Engineer: Which surface of the target, the replication initiation control protein YabA from Listeria monocytogenes, does this 67-residue minibinder cover?

The target sequence is MDKKAIFDSVSNMEEQIGELYQQLGDLKTNLGEMLEENNRLNLENEHLRRRLSLTDEATPEPKAETEAEHGVMAPNRKEAMQQMIELGEGYDNLVQLYKEGFHVCNVHFGSPRGNDEDCLFCLSLLNKK

The starting binder is SMSPLEAMQLLSDLFLAFASSRSPAARRRAGRRFRRAMRDVRREFPDPSPDLERLRAALARRMRGMQ

Modelled complex:
Amino acid sequence: MDKKAIFDSVSNMEEQIGELYQQLGDLKTNLGEMLEENNRLNLENEHLRRRLSLTDEATPEPKAETEAEHGVMAPNRKEAMQQMIELGEGYDNLVQLYKEGFHVCNVHFGSPRGNDEDCLFCLSLLNKK
Amino acid sequence: SMSPLEAMQLLSDLFLAFASSRSPAARRRAGRRFRRAMRDVRREFPDPSPDLERLRAALARRMRGMQ
């Protein structure tokens, strides 16, 4: 086993993580804009569907908007993992999933880890508490 | 028809929805969706790959421990 080759591989992964963080920042900006537009479209769809399904005009508009809550869609993986960690119970479950050979990072959640190799993204998540 | 990878992604996403639920009602809804997806996956893959079966079993164990 060549210790220098292993060390160089780890150093290269650190550089790749830095590049991924930059790309992630750009993606988050674009996603934020898309999520805002998605939310606007969902509200418009709810209003249109209410108008199509109702024949009188007495229906209160604000209540229908309240019922079209943000929880209709499954949360993205980042938000879901943050909420699991905040709940405390979720952290232990993430640790157990990782020990069973699965990724728990945002990018690869649920995917098997090859040959039980460590994933720096998963370990970073689990070490933050 | 659904691929094994798509099945694994579906179960993972539904588990995250369950585990991140803040209210008992939302958690019960997410749990029902997960169990429904489990039935659909079993019907689609009666002899599942080892990775799919390992993931399914691991997620089911985690959900049981969270109830």

Analyst: It covers a helical stretch and the loop that follows. The binder's first helix lies against target Arg77, Ala80, Met84 and Phe109, and its third helix against target Asn93, Leu97, Glu100 and Phe102. Every structure and change in binding here is a prediction, not a measurement.

Engineer: What happens with methionine in place of Asp51, tyrosine in place of Arg62 and valine in place of Met66, all on the binder's third helix?

Analyst: This candidate is predicted to bind more weakly. In the parent sequence, Asp51 rests on target Pro112, Arg62 forms a salt bridge with target Glu100, and Met66 touches target Glu89 and Asn93. Losing the charge pair may matter, but the candidate has no reliable placement, so its new contacts are unknown.

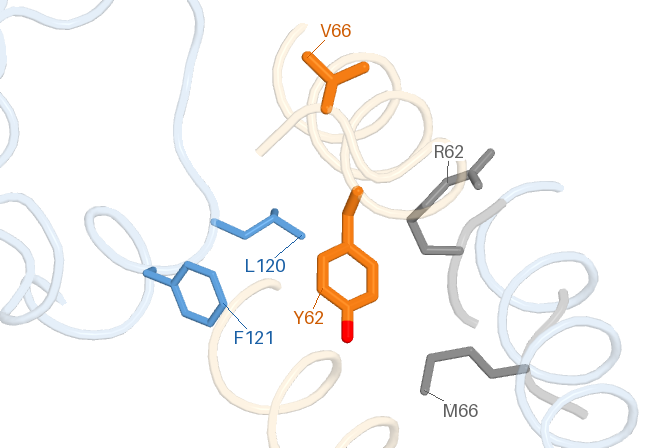
Tyrosine in place of Arg62 and valine in place of Met66, with old side chains gray, new ones orange, and target Leu120 and Phe121 blue. Throughout, dashed lines are the polar contacts of just the one model drawn; the description keeps to bonds found in a majority of the models.

Engineer: And aspartate in place of Gln9, serine in place of Arg22 and valine in place of Arg54?

Analyst: That is expected to hurt. Binder Arg22, in a loop, pairs with target Glu86, while binder Arg54 hydrogen-bonds to the target's Glu100 backbone and leans on its Phe102. The new arrangement is uncertain, but serine and valine lack arginine's reach and charge.

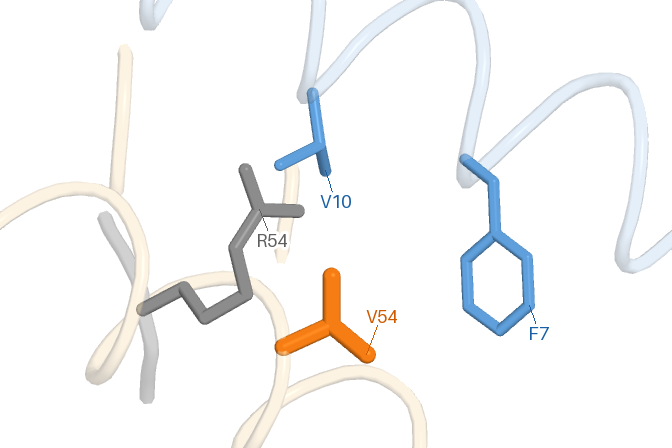
Valine in place of Arg54, with target Phe7 and Val10.

Engineer: What about tyrosine in place of Leu16, serine in place of Leu55 and tryptophan in place of Leu59?

Analyst: The modelled interaction gets weaker. Leu16 normally sits against target Arg77, Ala80 and Phe109, Leu55 against target Phe102 and Gly110, and Leu59 against target Leu97. Changes in size and polarity plausibly spoil this packing, though no dependable pose shows how.

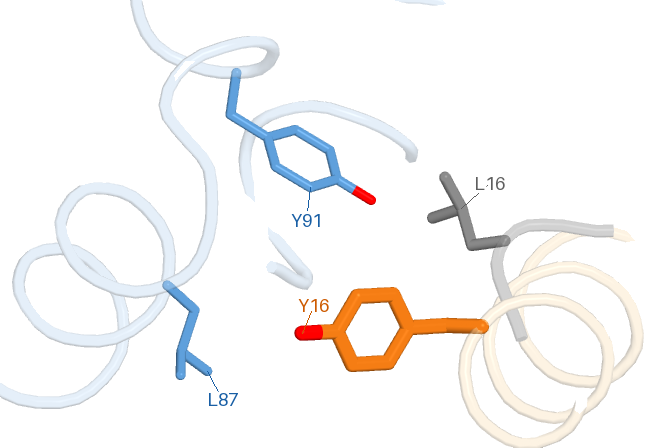
Tyrosine in place of Leu16, with target Leu87 and Tyr91.

Engineer: Suppose the binder has just aspartate in place of Gln9 and tyrosine in place of Arg62.

Analyst: It is less likely to bind, by the model. Gln9 only grazes target Arg77, whereas Arg62 lies along target Asn93, Gln96 and Leu97 besides making its salt bridge. Position 62 has more to lose, but the pose is unresolved and neither mutation appears alone.

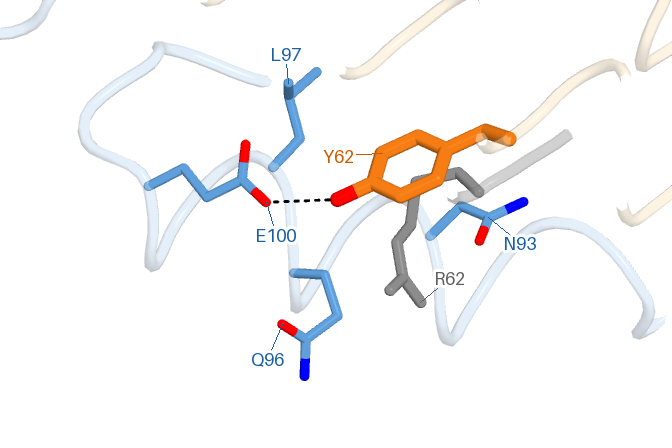
Tyrosine in place of Arg62, with target Asn93, Gln96, Leu97 and Glu100.

Engineer: How does tyrosine in place of Leu16 fare with asparagine in place of Arg62 and histidine in place of Met66?

Analyst: The combination is predicted to be damaging, so the starting binder remains the parent sequence. Both contacting helices change, and no trustworthy placement emerges. Asparagine and histidine may be poor substitutes for long, flexible side chains around target Asn93.

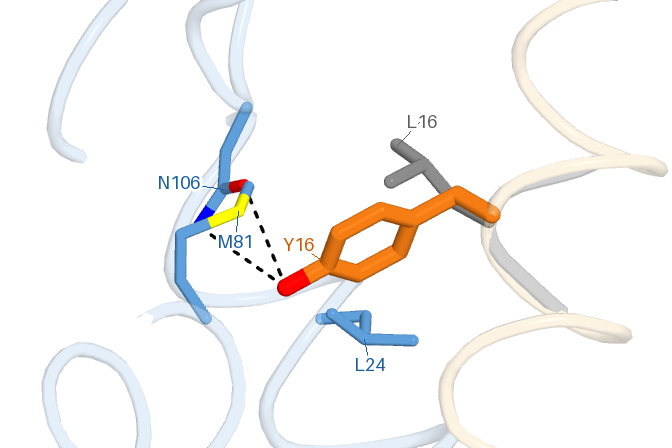
Tyrosine in place of Leu16, with target Leu24, Met81 and Asn106.

Engineer: What of tyrosine in place of Leu10, alanine in place of Ser12 and arginine in place of Ala30?

Analyst: These are expected to help, and the candidate becomes the parent sequence. Ala12 touches target Phe109 as serine does, and its methyl group may suit that ring better than a hydroxyl. Binder positions 10 and 30 have no lasting target contact before or after, but could still contribute. The binder shifts, bringing Leu5 and Gln9 to target Ser111 and Met8 to target Phe102, while Arg62 leaves target Leu97 and Met66 leaves target Asn93.

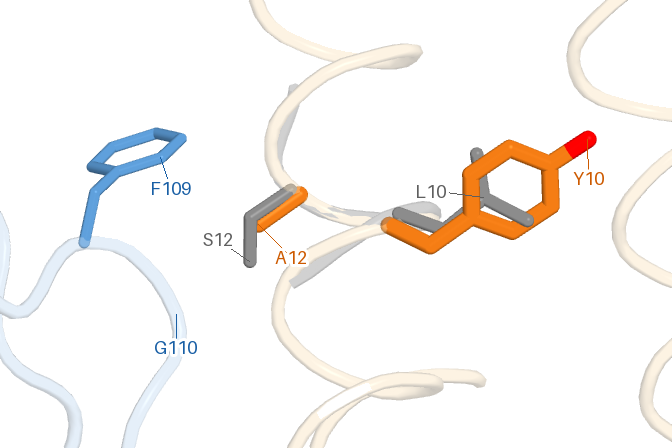
Alanine in place of Ser12 and tyrosine in place of Leu10, with target Phe109 and Gly110.

Engineer: On the second helix, what about histidine in place of Arg29 and asparagine in place of Arg36?

Analyst: They are predicted to be tolerated, with little change, and are not kept. Neither arginine holds the target steadily. In a shifted pose, His29 meets target Thr66 and Glu67, and Asn36 meets target Glu57, but these contacts outside the main site bring no evident benefit.

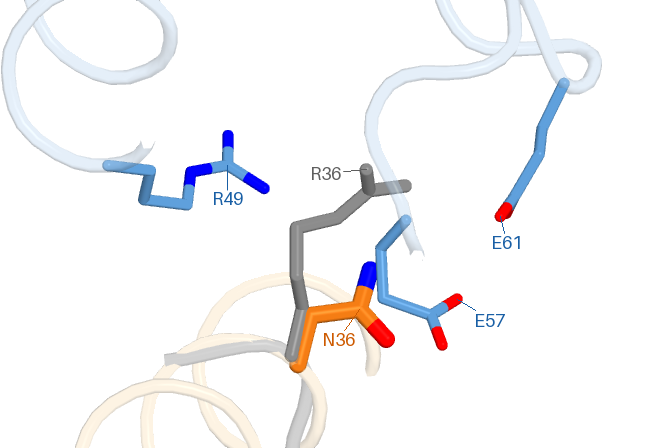
Asparagine in place of Arg36, with target Arg49, Glu57 and Glu61.

Engineer: And on the first helix, tryptophan in place of Phe15, tyrosine in place of Ala17 and tryptophan in place of Phe18?

Analyst: This candidate is predicted to bind far more tightly, and all three mutations carry forward. In the parent sequence, Phe15 only brushes target Asn93, whereas Trp15 nestles against target Met84, Asn93, Leu97 and Phe109. Its larger ring probably fills this mostly hydrophobic patch better. Tyr17 gains a contact with target Pro75, and position 18 still makes no steady one. The pose also moves, returning Arg62 to target Leu97 and Met66 to target Asn93, so the credit belongs to the set.

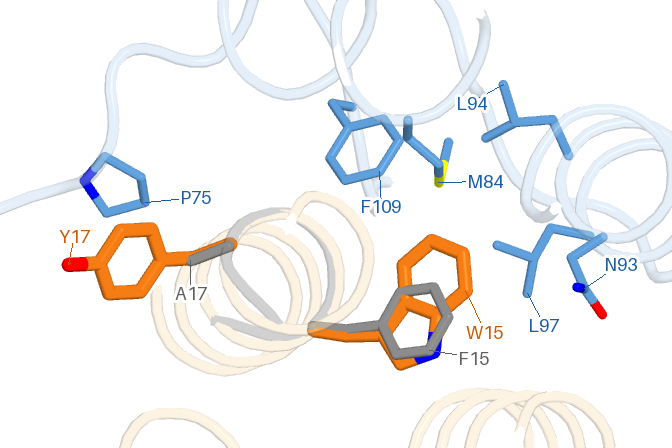
Tryptophan in place of Phe15 and tyrosine in place of Ala17, with target Pro75, Met84, Asn93, Leu94, Leu97 and Phe109.

Engineer: What follows from glutamate in place of Leu5, glutamate in place of Gln9 and phenylalanine in place of Trp15?

Analyst: The modelled interaction gets much weaker, with no settled pose. Binder Leu5 touches target Ser111, and binder Gln9 hydrogen-bonds to it. Putting negative charges there while shrinking the ring at position 15 could undermine both patches.

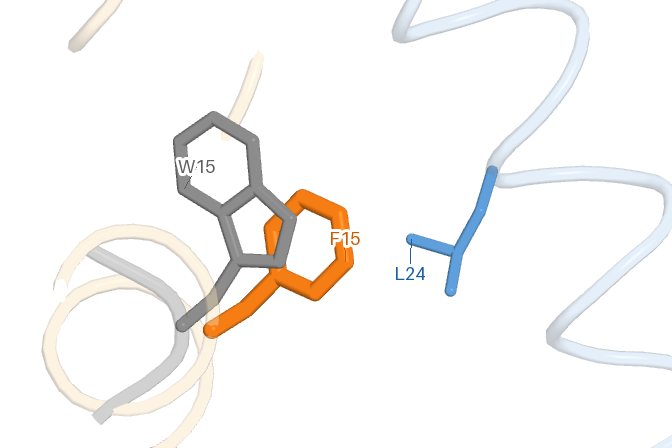
Phenylalanine in place of Trp15, with target Leu24.

Engineer: How about tryptophan in place of Asp13 and leucine in place of Arg22?

Analyst: That is expected to hurt badly. Asp13 forms a salt bridge with target Arg77, and Arg22 forms one with target Glu86 while touching target Gln83. The replacements cannot be located with confidence, but neither can make a charge pair, which may explain the loss.

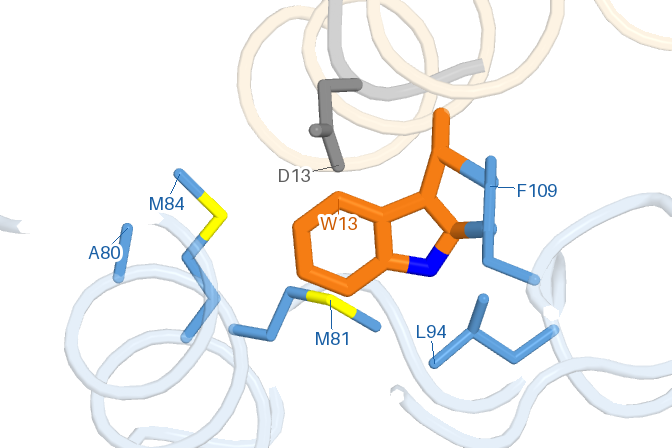
Tryptophan in place of Asp13, with target Ala80, Met81, Met84, Leu94 and Phe109.

Engineer: And leucine in place of Ala12, tyrosine in place of Leu16 and glutamate in place of Arg22?

Analyst: By the model, this candidate is far less likely to bind. Ala12 and Leu16 both lie on target Phe109, with Leu16 also surrounded by target Arg77, Ala80, Met81 and Met84. Larger residues may crowd this spot, and glutamate may repel target Glu86, though there is no firm pose to check either idea.

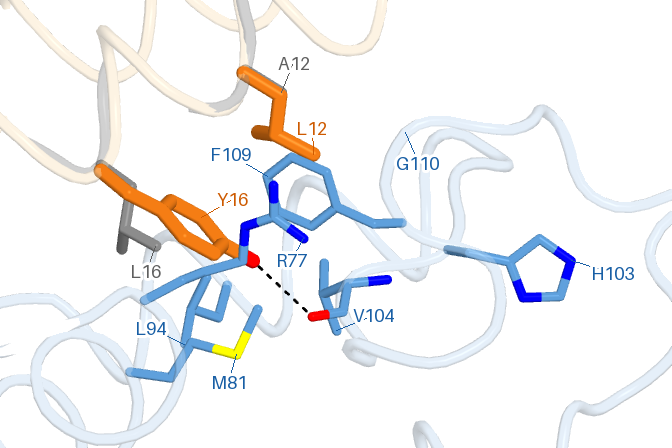
Tyrosine in place of Leu16 and leucine in place of Ala12, with target residues including Arg77, Met81, Leu94 and Phe109.

Engineer: What do alanine in place of Ser20 and phenylalanine in place of Arg62 do?

Analyst: They are predicted to be slightly advantageous, and both join the parent sequence. Ala20 keeps the contact with target Ala80. Phe62 covers target Asn93, Gln96 and Leu97 as arginine does, without the hydrogen bond to Asn93. Nonpolar faces may suit both spots, but a shift takes binder Trp15 and Leu59 off target Leu97 and binder Met66 off target Asn93, perhaps limiting the gain.

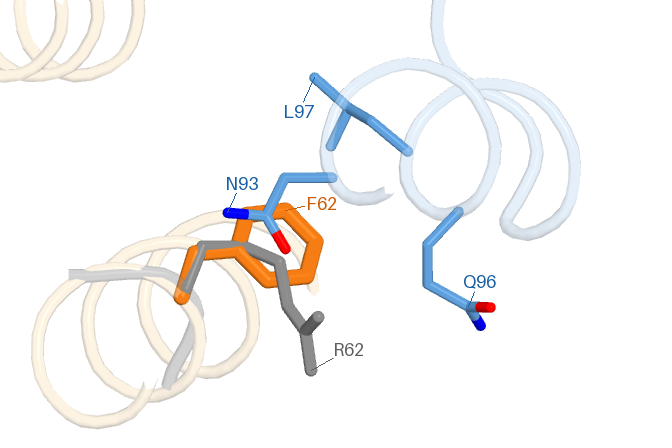
Phenylalanine in place of Arg62, with target Asn93, Gln96 and Leu97.

Engineer: What about arginine in place of Gln9, arginine in place of Phe62 and leucine in place of Met66?

Analyst: The candidate is predicted to bind more weakly. Arg9 keeps the hydrogen bond to target Ser111 and adds others to the target backbone at Val107 and His108. Arg62 pairs with target Glu100, and position 66 trades target Glu89 for Asn93. However, Arg9 sits close to target Arg77, and that repulsion may outweigh the added bonds.

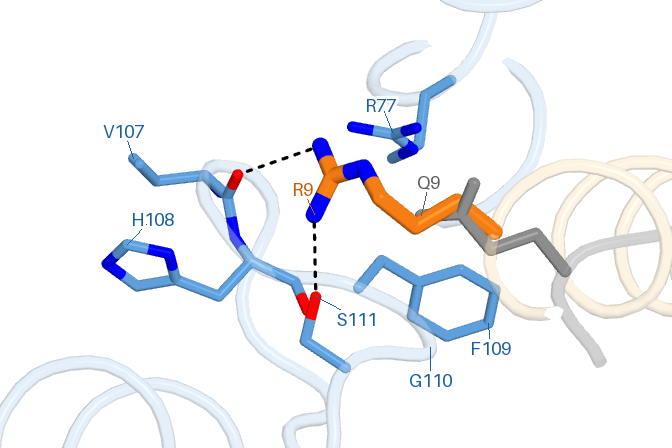
Arginine in place of Gln9, with target Arg77 and Val107 through Ser111.

Engineer: Suppose there is glycine in place of Ala12, serine in place of Ala20 and arginine in place of Phe62.

Analyst: Those are expected to hurt. Ser20 and Arg62 keep the same target neighbors but undo a slightly favorable pair of mutations. Gly12 scarcely reaches target Phe109, and glycine also tends to destabilize helices. New contacts from binder Tyr10 and Leu14 to target Glu46 apparently do not compensate.

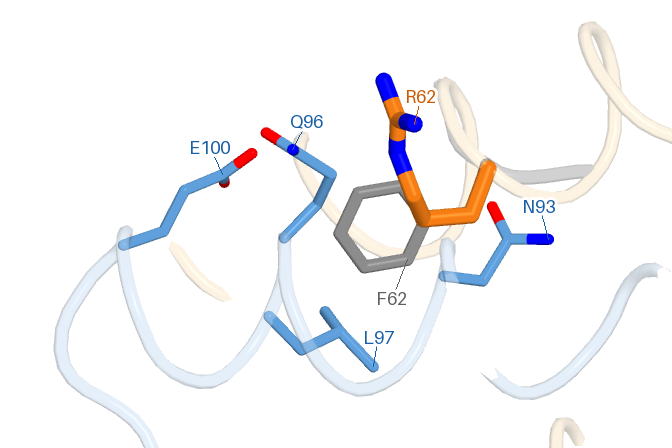
Arginine in place of Phe62, with target Asn93, Gln96, Leu97 and Glu100.

Engineer: And aspartate in place of Glu6, alanine in place of Glu44 and arginine in place of Glu53?

Analyst: Predicted binding is about the same, so the parent sequence stays. None of these binder glutamates contacts the target consistently. Among the replacements, only Asp6 even skims it, at target Asn39, which fits their lying outside the main interface.

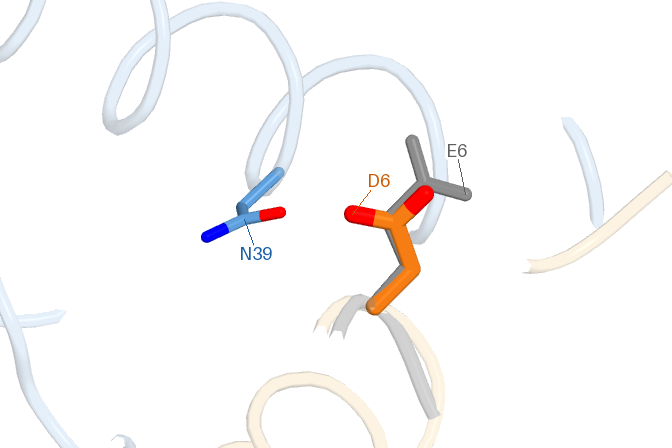
Aspartate in place of Glu6, with target Asn39.

Engineer: Which design comes out best overall?

Analyst: The binder carrying Tyr10, Ala12, Trp15, Tyr17, Trp18, Ala20, Arg30 and Phe62. It is predicted to bind far more tightly than the starting design, with moderate confidence in its interface.

Its sequence is SMSPLEAMQYLADLWLYWAASRSPAARRRRGRRFRRAMRDVRREFPDPSPDLERLRAALARFMRGMQ

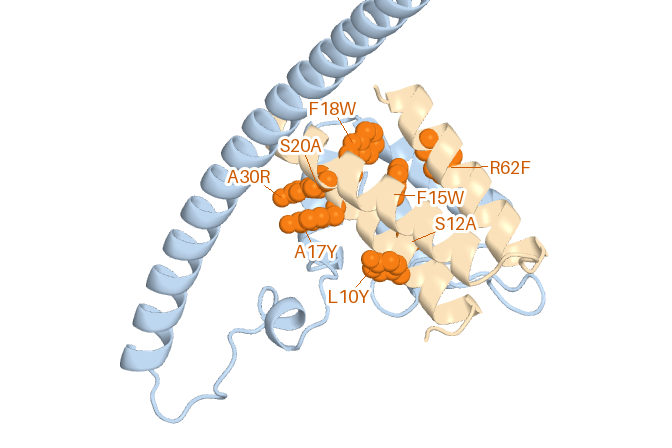
The whole final complex, with the target pale blue, the binder pale orange and side chains that differ from the start as orange spheres.

Engineer: So what does this target want from a binder?

Analyst: The predictions favor a closely fitting hydrophobic face on the first helix: tryptophan at 15 and leucine at 16 over target Met84 and Phe109, flanked by alanines at 12 and 20, with tyrosine at 17 reaching target Pro75. Around it they favor polar partners, with Gln9 at target Ser111, Asp13 at target Arg77 and Arg22 near target Gln83 and Glu86. On the third helix, they retain Arg54 and Leu55 against target Phe102 and Arg61 paired with target Glu100, and lean slightly toward phenylalanine at 62 when alanine is at 20.

Because the mutations come in groups, each preference is an inference. With that caution, the predictions argue against tyrosine at 16 or 62, a charge at 9, glycine or leucine at 12, a smaller ring at 15, and giving up the binder's charges at 13 and 22.